Interviewer: The starting design is a nanobody against a DUF5666 domain-containing protein from Verrucomicrobiota, with each chain numbered sequentially.

The target sequence is: MNLIYGEIVEVEVEDGMRFGNVTVSGAMKKVSLDLVQDVKKGDKVLLCDGVAIAKSNDSQITNFGNHVLGDSR

The starting nanobody is: QVQLVESGGGLVQAGGSLRLSCAASGSDKIFNTMGWYRQAPGKQREVVATSFSPDFNIYADSVKGRFTISRDNDKNTVDLQMNNLKPEDTADYYCRATELLPGWILIFYWGQGTQVTVSS

Structure prediction before any mutation:
Amino acid sequence: MNLIYGEIVEVEVEDGMRFGNVTVSGAMKKVSLDLVQDVKKGDKVLLCDGVAIAKSNDSQITNFGNHVLGDSR
Amino acid sequence: QVQLVESGGGLVQAGGSLRLSCAASGSDKIFNTMGWYRQAPGKQREVVATSFSPDFNIYADSVKGRFTISRDNDKNTVDLQMNNLKPEDTADYYCRATELLPGWILIFYWGQGTQVTVSS
Repeated sequence: MNLIYGEIVEVEVEDGMRFGNVTVSGAMKKVSLDLVQDVKKGDKVLLCDGVAIAKSNDSQITNFGNHVLGDSR
Repeated sequence: QVQLVESGGGLVQAGGSLRLSCAASGSDKIFNTMGWYRQAPGKQREVVATSFSPDFNIYADSVKGRFTISRDNDKNTVDLQMNNLKPEDTADYYCRATELLPGWILIFYWGQGTQVTVSS
């Protein structure tokens, strides 16, 4: 599992599915945007294996960890 | 060549259960993700669940607590157990797998789909 941040450069639709061209360490990568909503150019996203799983927001990242573990702490 | 084949769709009454299965053939590789998408008539295709590993799965809010994705890397399959089905779950269900190559090159594979109809 490879977790990394990227910045949205462009959002595209291919075959009815949303994809993003994102900058990761200066390189352009095509990623799936299906798990996140309302992303646009300039947004930062957390990527797992080429799929965006969260927008850059400390509250969302913290809540994601809590939800996965089922523990408020 | 990689082929994804879905099975298990059908007609079920609201409150019922179905189990979808997707088998990948033509490759011995373990995919980075395997998951399920659905498309209802007149709507856009949406994610249902994505498995990043047997222990890390993400679900759409509309199915949390009712659907369970499970992945078997030995059989190269991904299943979707659907419980407490509702009429709004009616859709064509598609299996998807991804492969992330060096250089962050993401390759997508899609199945042909299997129809699920939930009657009230």

How does it sit?

Designer: Its CDR2 loop covers a hydrophobic patch around target Leu35, Cys48 and Ile53. CDR3 lies across target Phe19, Val31 and Gly50, CDR1 meets target Asp49, and the framework reaches target Met17 and Asp34. All structures and outcomes here are computed, with nothing measured experimentally.

Interviewer: The first mutation is F108I, in CDR3, where the phenylalanine touches target Phe19 and Ser32. What happens?

Designer: The prediction is essentially level, so Phe108 stays. The pose shifts and isoleucine keeps only target Phe19, suggesting that an aromatic ring is optional here.

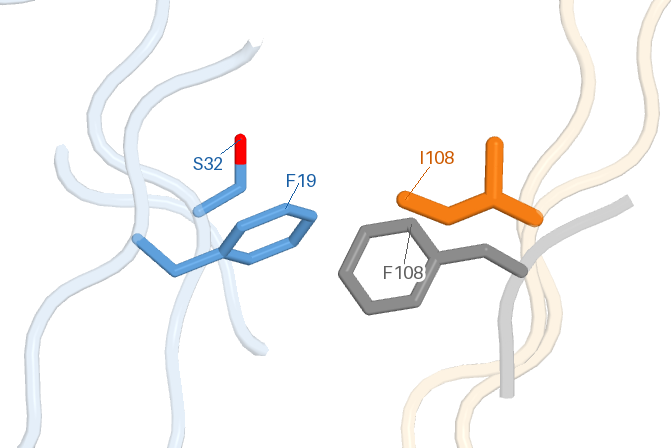
F108I beside target Phe19 and Ser32, with the old side chain gray, the new one orange and target residues blue. Each close-up shows one of several predicted models, with close polar atoms joined by dashes; the text follows the consensus of the predictions, so the two can differ.

Interviewer: Nearby, binder Leu106 rests against target Val31 and Gly50. What about L106F?

Designer: It scores below the starting design and is dropped. Phenylalanine keeps target Gly50 but loses Val31, perhaps because a rigid ring fits this space less well.

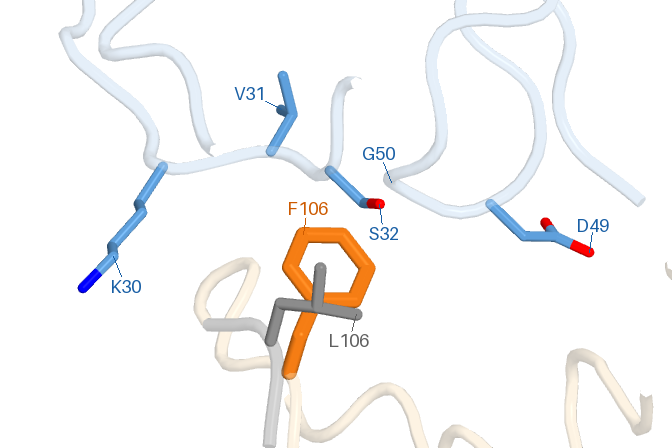
L106F with target Val31, Ser32 and Gly50.

Interviewer: And L106E, at that same leucine?

Designer: It is a much poorer predicted binder, also discarded. No reliable binding arrangement emerges, probably because burying a charge against nonpolar surface is costly.

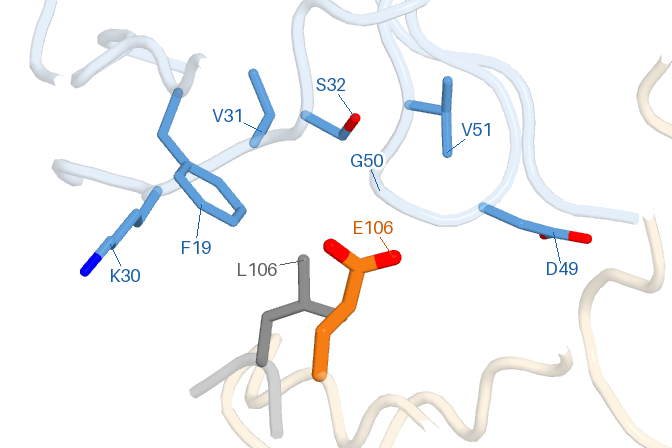
L106E near target Phe19, Val31 and Gly50.

Interviewer: CDR3's Trp104 spans target Ile4, Lys29, Val31, Leu47 and Gly50. How does W104H fare?

Designer: It roughly ties, and tryptophan stays. Histidine retains only target Lys29, so that broad footprint seems to matter less than its size suggests.

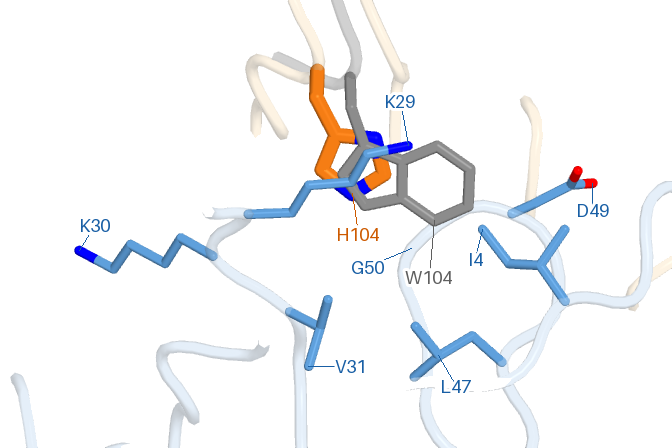
W104H among target Ile4, Lys29, Val31 and Leu47.

Interviewer: In CDR2, Phe52 nestles among target Leu35, Cys48, Val51 and Ile53. What does F52R do?

Designer: It is expected to hurt badly and is rejected. The model cannot place the nanobody with confidence. This hydrophobic patch likely offers arginine nothing to offset its charge.

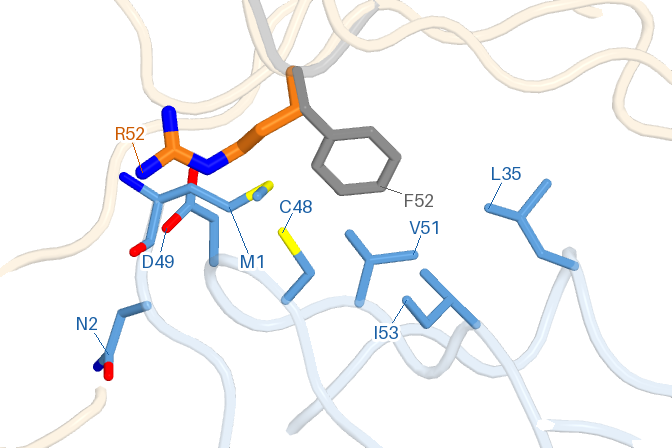
F52R, laid onto the earlier design's pose, with target Leu35, Cys48, Val51 and Ile53.

Interviewer: Next is P54V, at a CDR2 proline that makes no consistent contact with the target.

Designer: The prediction hardly moves, so proline remains. Valine makes no lasting contact either, which probably explains the indifference.

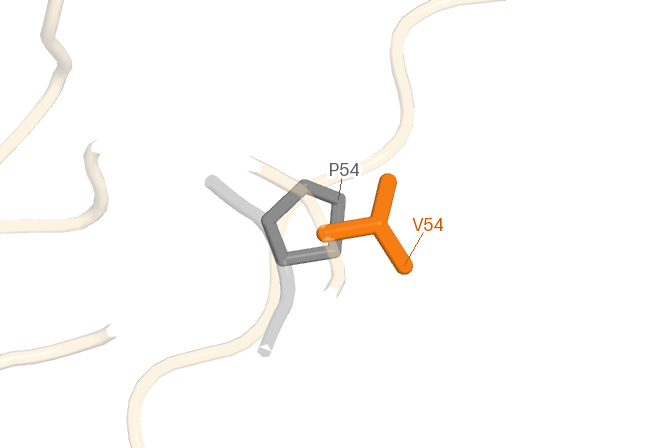
P54V, with no target residue close enough to be drawn.

Interviewer: Phe56, also in CDR2, touches target Met1, Cys48, Ile53 and Phe64. What about F56P?

Designer: It comes out about even and is not adopted. Proline keeps only target Met1. Binder Asn32 and Trp104 gain hydrogen bonds to target Asp49 and the Lys30 backbone, which may offset the lost packing.

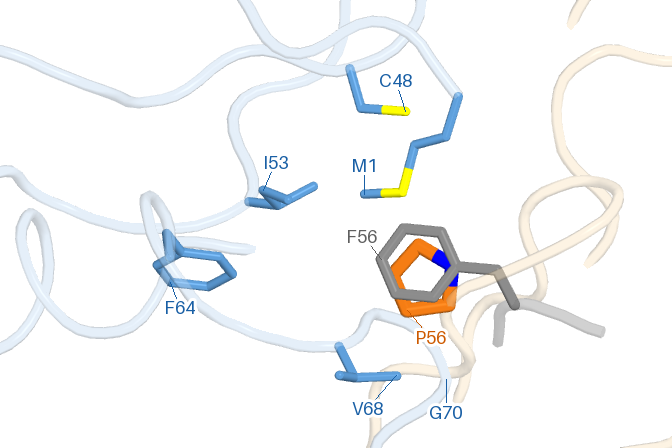
F56P with target Met1, Cys48, Ile53 and Phe64.

Interviewer: In CDR1, Asn32 lies against target Asp49. How does N32S do?

Designer: It scores about level, leaving asparagine in place. The shorter serine only grazes target Asp49, so that contact seems to contribute little.

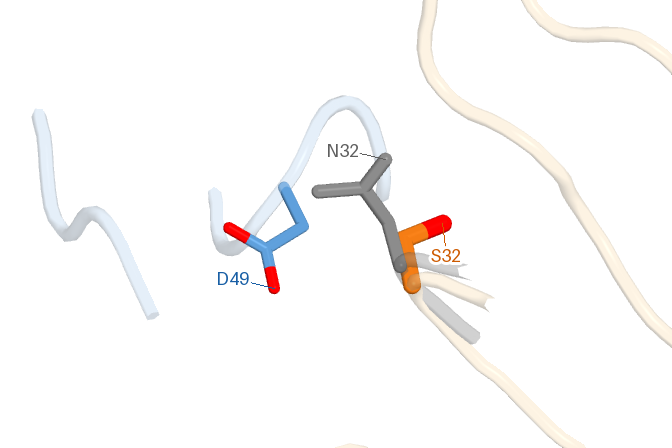
N32S beside target Asp49.

Interviewer: Back at binder Phe56, with its contacts around target Cys48 and Ile53, what does F56S give?

Designer: No clear change is predicted, and Phe56 stays. Serine touches target Met1 and Phe64, while binder Phe52 also reaches Phe64. With both proline and serine tolerated, this ring looks dispensable.

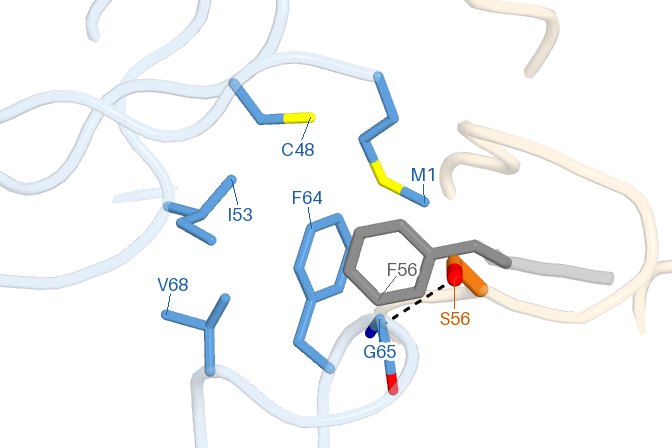
F56S with target Met1, Cys48, Ile53 and Phe64.

Interviewer: CDR2's Ile58 leans on target Leu35 and Ile53. What follows from I58D?

Designer: The modelled interface deteriorates, so isoleucine is retained. Aspartate just brushes target Leu35 and loses Ile53. A short, charged side chain is probably a poor cover for these hydrocarbon groups.

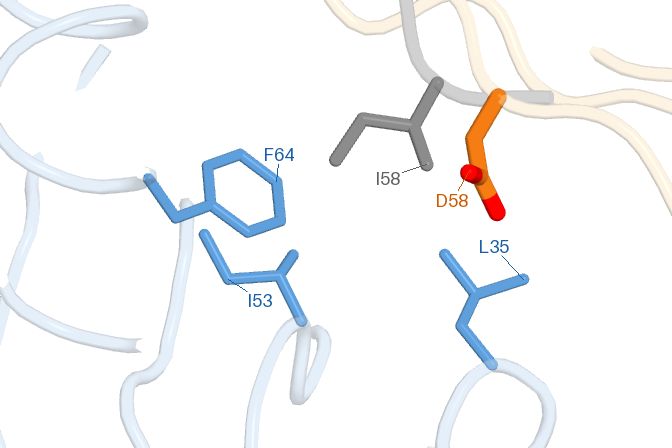
I58D near target Leu35, Ile53 and Phe64.

Interviewer: This round is L106W, again replacing the leucine against target Val31 and Gly50.

Designer: It comes out behind in the prediction and is set aside. Tryptophan hydrogen-bonds to the target's Lys30 backbone and touches Asp49, Gly50 and Val51. Like phenylalanine, though, it loses target Val31, suggesting that fit matters more than added contacts.

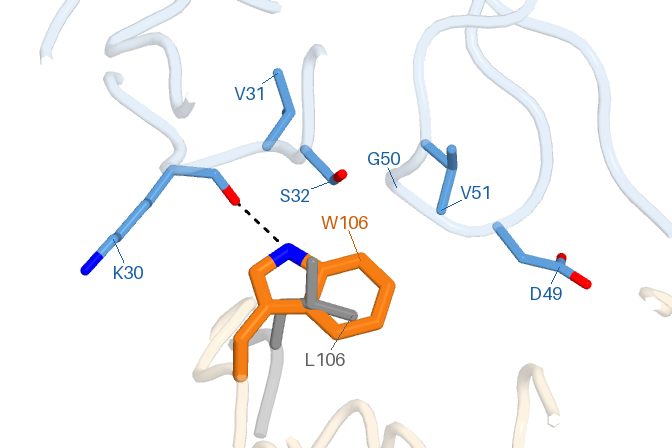
L106W with target Lys30, Val31, Asp49, Gly50 and Val51.

Interviewer: Arg96 in CDR3 forms a salt bridge with target Asp34. What about R96Y?

Designer: The prediction is much the same, and arginine stays. Tyrosine finds no stable partner on the target. The bridge may be worth little overall, since pairing charges also means stripping water from them.

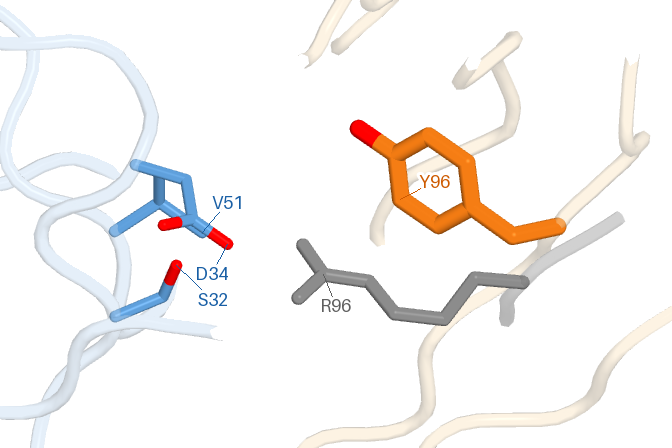
R96Y near target Ser32, Asp34 and Val51.

Interviewer: Thr50 in CDR2 touches target Leu35. How does T50I fare?

Designer: It is a better predicted binder and becomes the best design so far. Isoleucine meets the same target residue, but it replaces threonine's hydroxyl with hydrocarbon, which likely suits a leucine neighbor better.

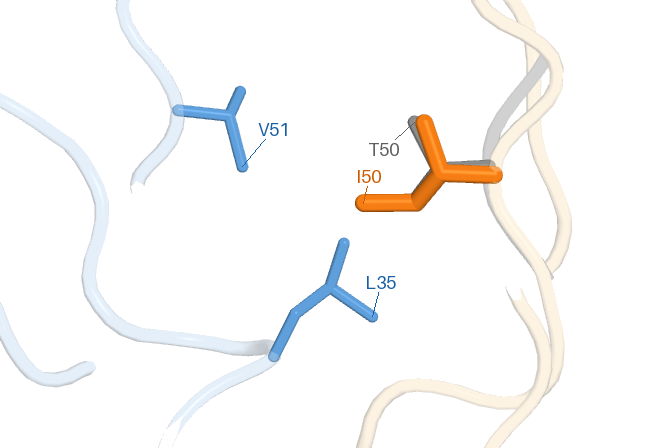
T50I beside target Leu35 and Val51.

Interviewer: On that design, F52I replaces the ring among target Leu35, Cys48, Val51 and Ile53. And the result?

Designer: It scores far below the best design so far, so Phe52 stays. Isoleucine holds target Cys48 and Ile53 but loses Leu35 and Val51. Taken with arginine, this suggests the site needs both nonpolar character and the ring's breadth.

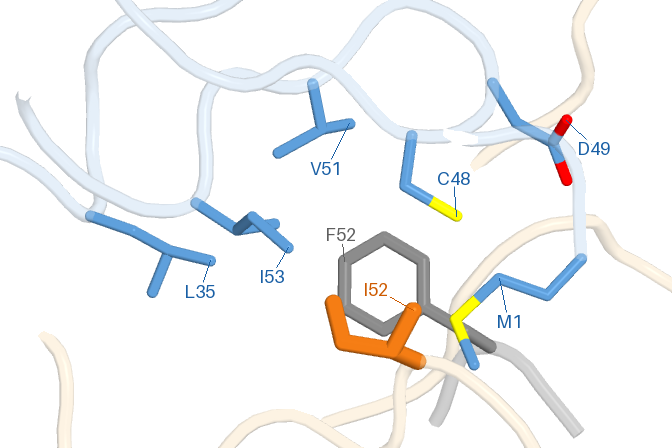
F52I among target Leu35, Cys48, Val51 and Ile53.

Interviewer: CDR3's Leu100 rests on target Asp49. What does L100F do?

Designer: It is expected to help, and is carried forward with T50I. Phenylalanine covers target Gly50 as well as Asp49, plausibly because glycine leaves room for a flat ring against the backbone. Binder Trp104 also hydrogen-bonds to the target's Lys30 backbone, but that bond appears in poorer variants too.

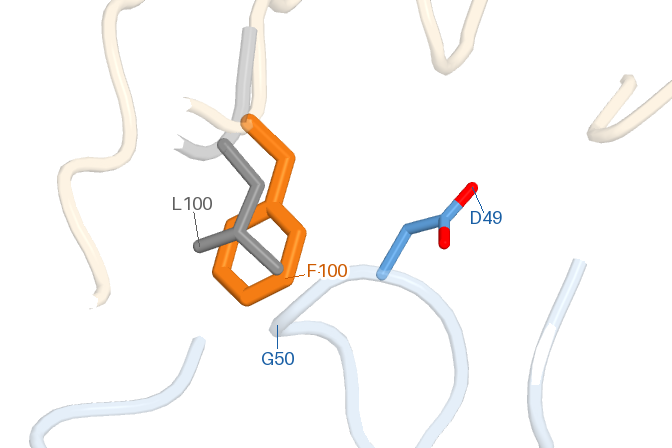
L100F beside target Asp49 and Gly50.

Interviewer: Thr33 in CDR1 has no regular contact with the target. What about T33H?

Designer: The modelled interface improves, and this mutation is kept too. Histidine hydrogen-bonds to the target's Asp49 backbone and touches Val51, so its longer reach probably puts an idle position to work. Binder Trp104 loses its bond to target Lys30, but it and Leu106 pick up target Gly50.

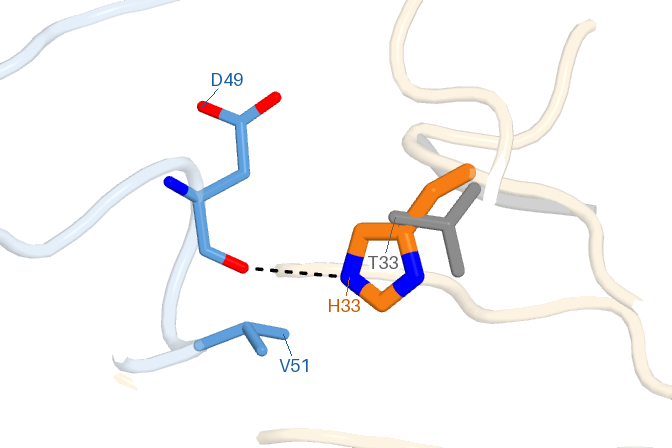
T33H with target Asp49 and Val51.

Interviewer: Then L106M, where the leucine again meets target Val31 and Gly50?

Designer: It ties with the best design so far, so leucine stays. Methionine preserves both contacts, as the aromatic replacements do not, consistent with a preference for a flexible, medium-sized nonpolar chain.

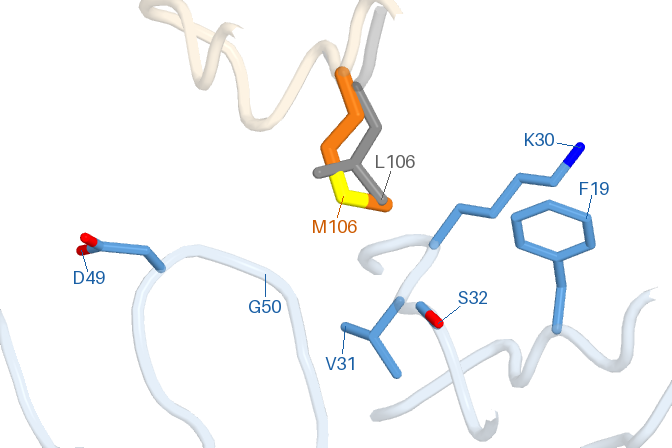
L106M near target Phe19, Val31 and Gly50.

Interviewer: Which design is best overall?

Designer: The one combining T50I, L100F and T33H. It scores far above the start, and its interface is predicted with confidence.

Its sequence is: QVQLVESGGGLVQAGGSLRLSCAASGSDKIFNHMGWYRQAPGKQREVVAISFSPDFNIYADSVKGRFTISRDNDKNTVDLQMNNLKPEDTADYYCRATEFLPGWILIFYWGQGTQVTVSS

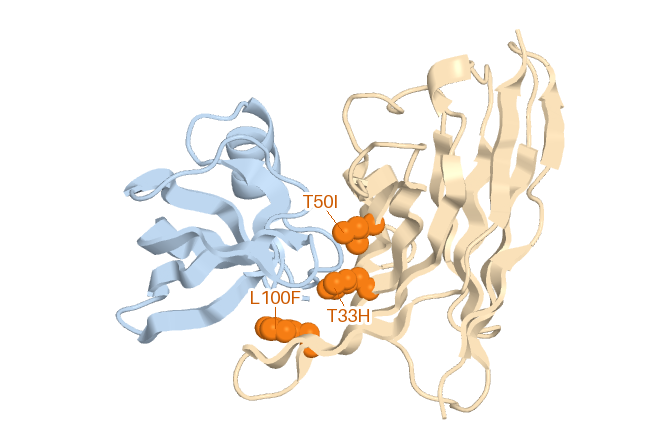
The final complex, with the target pale blue, the binder pale orange and side chains that differ from the start as orange spheres.

Interviewer: What does this target want from a binder?

Designer: The predictions favor a well-fitted hydrophobic core. Binder Phe52 supplies a broad ring over target Leu35, Cys48, Val51 and Ile53, with binder Ile50 and Ile58 adding nonpolar cover around Leu35. Binder position 106 suits leucine or methionine against target Val31 and Gly50. The target's Asp49 and Gly50 loop favors a flat ring at binder position 100 and a histidine at 33 that can hydrogen-bond to its backbone.

Binder positions 32, 54, 56, 96, 104 and 108 tolerate the individual replacements tried, even where contacts disappear. The predictions argue against arginine or a smaller branched chain at binder position 52, aspartate at 58, and glutamate or bulky aromatic rings at 106.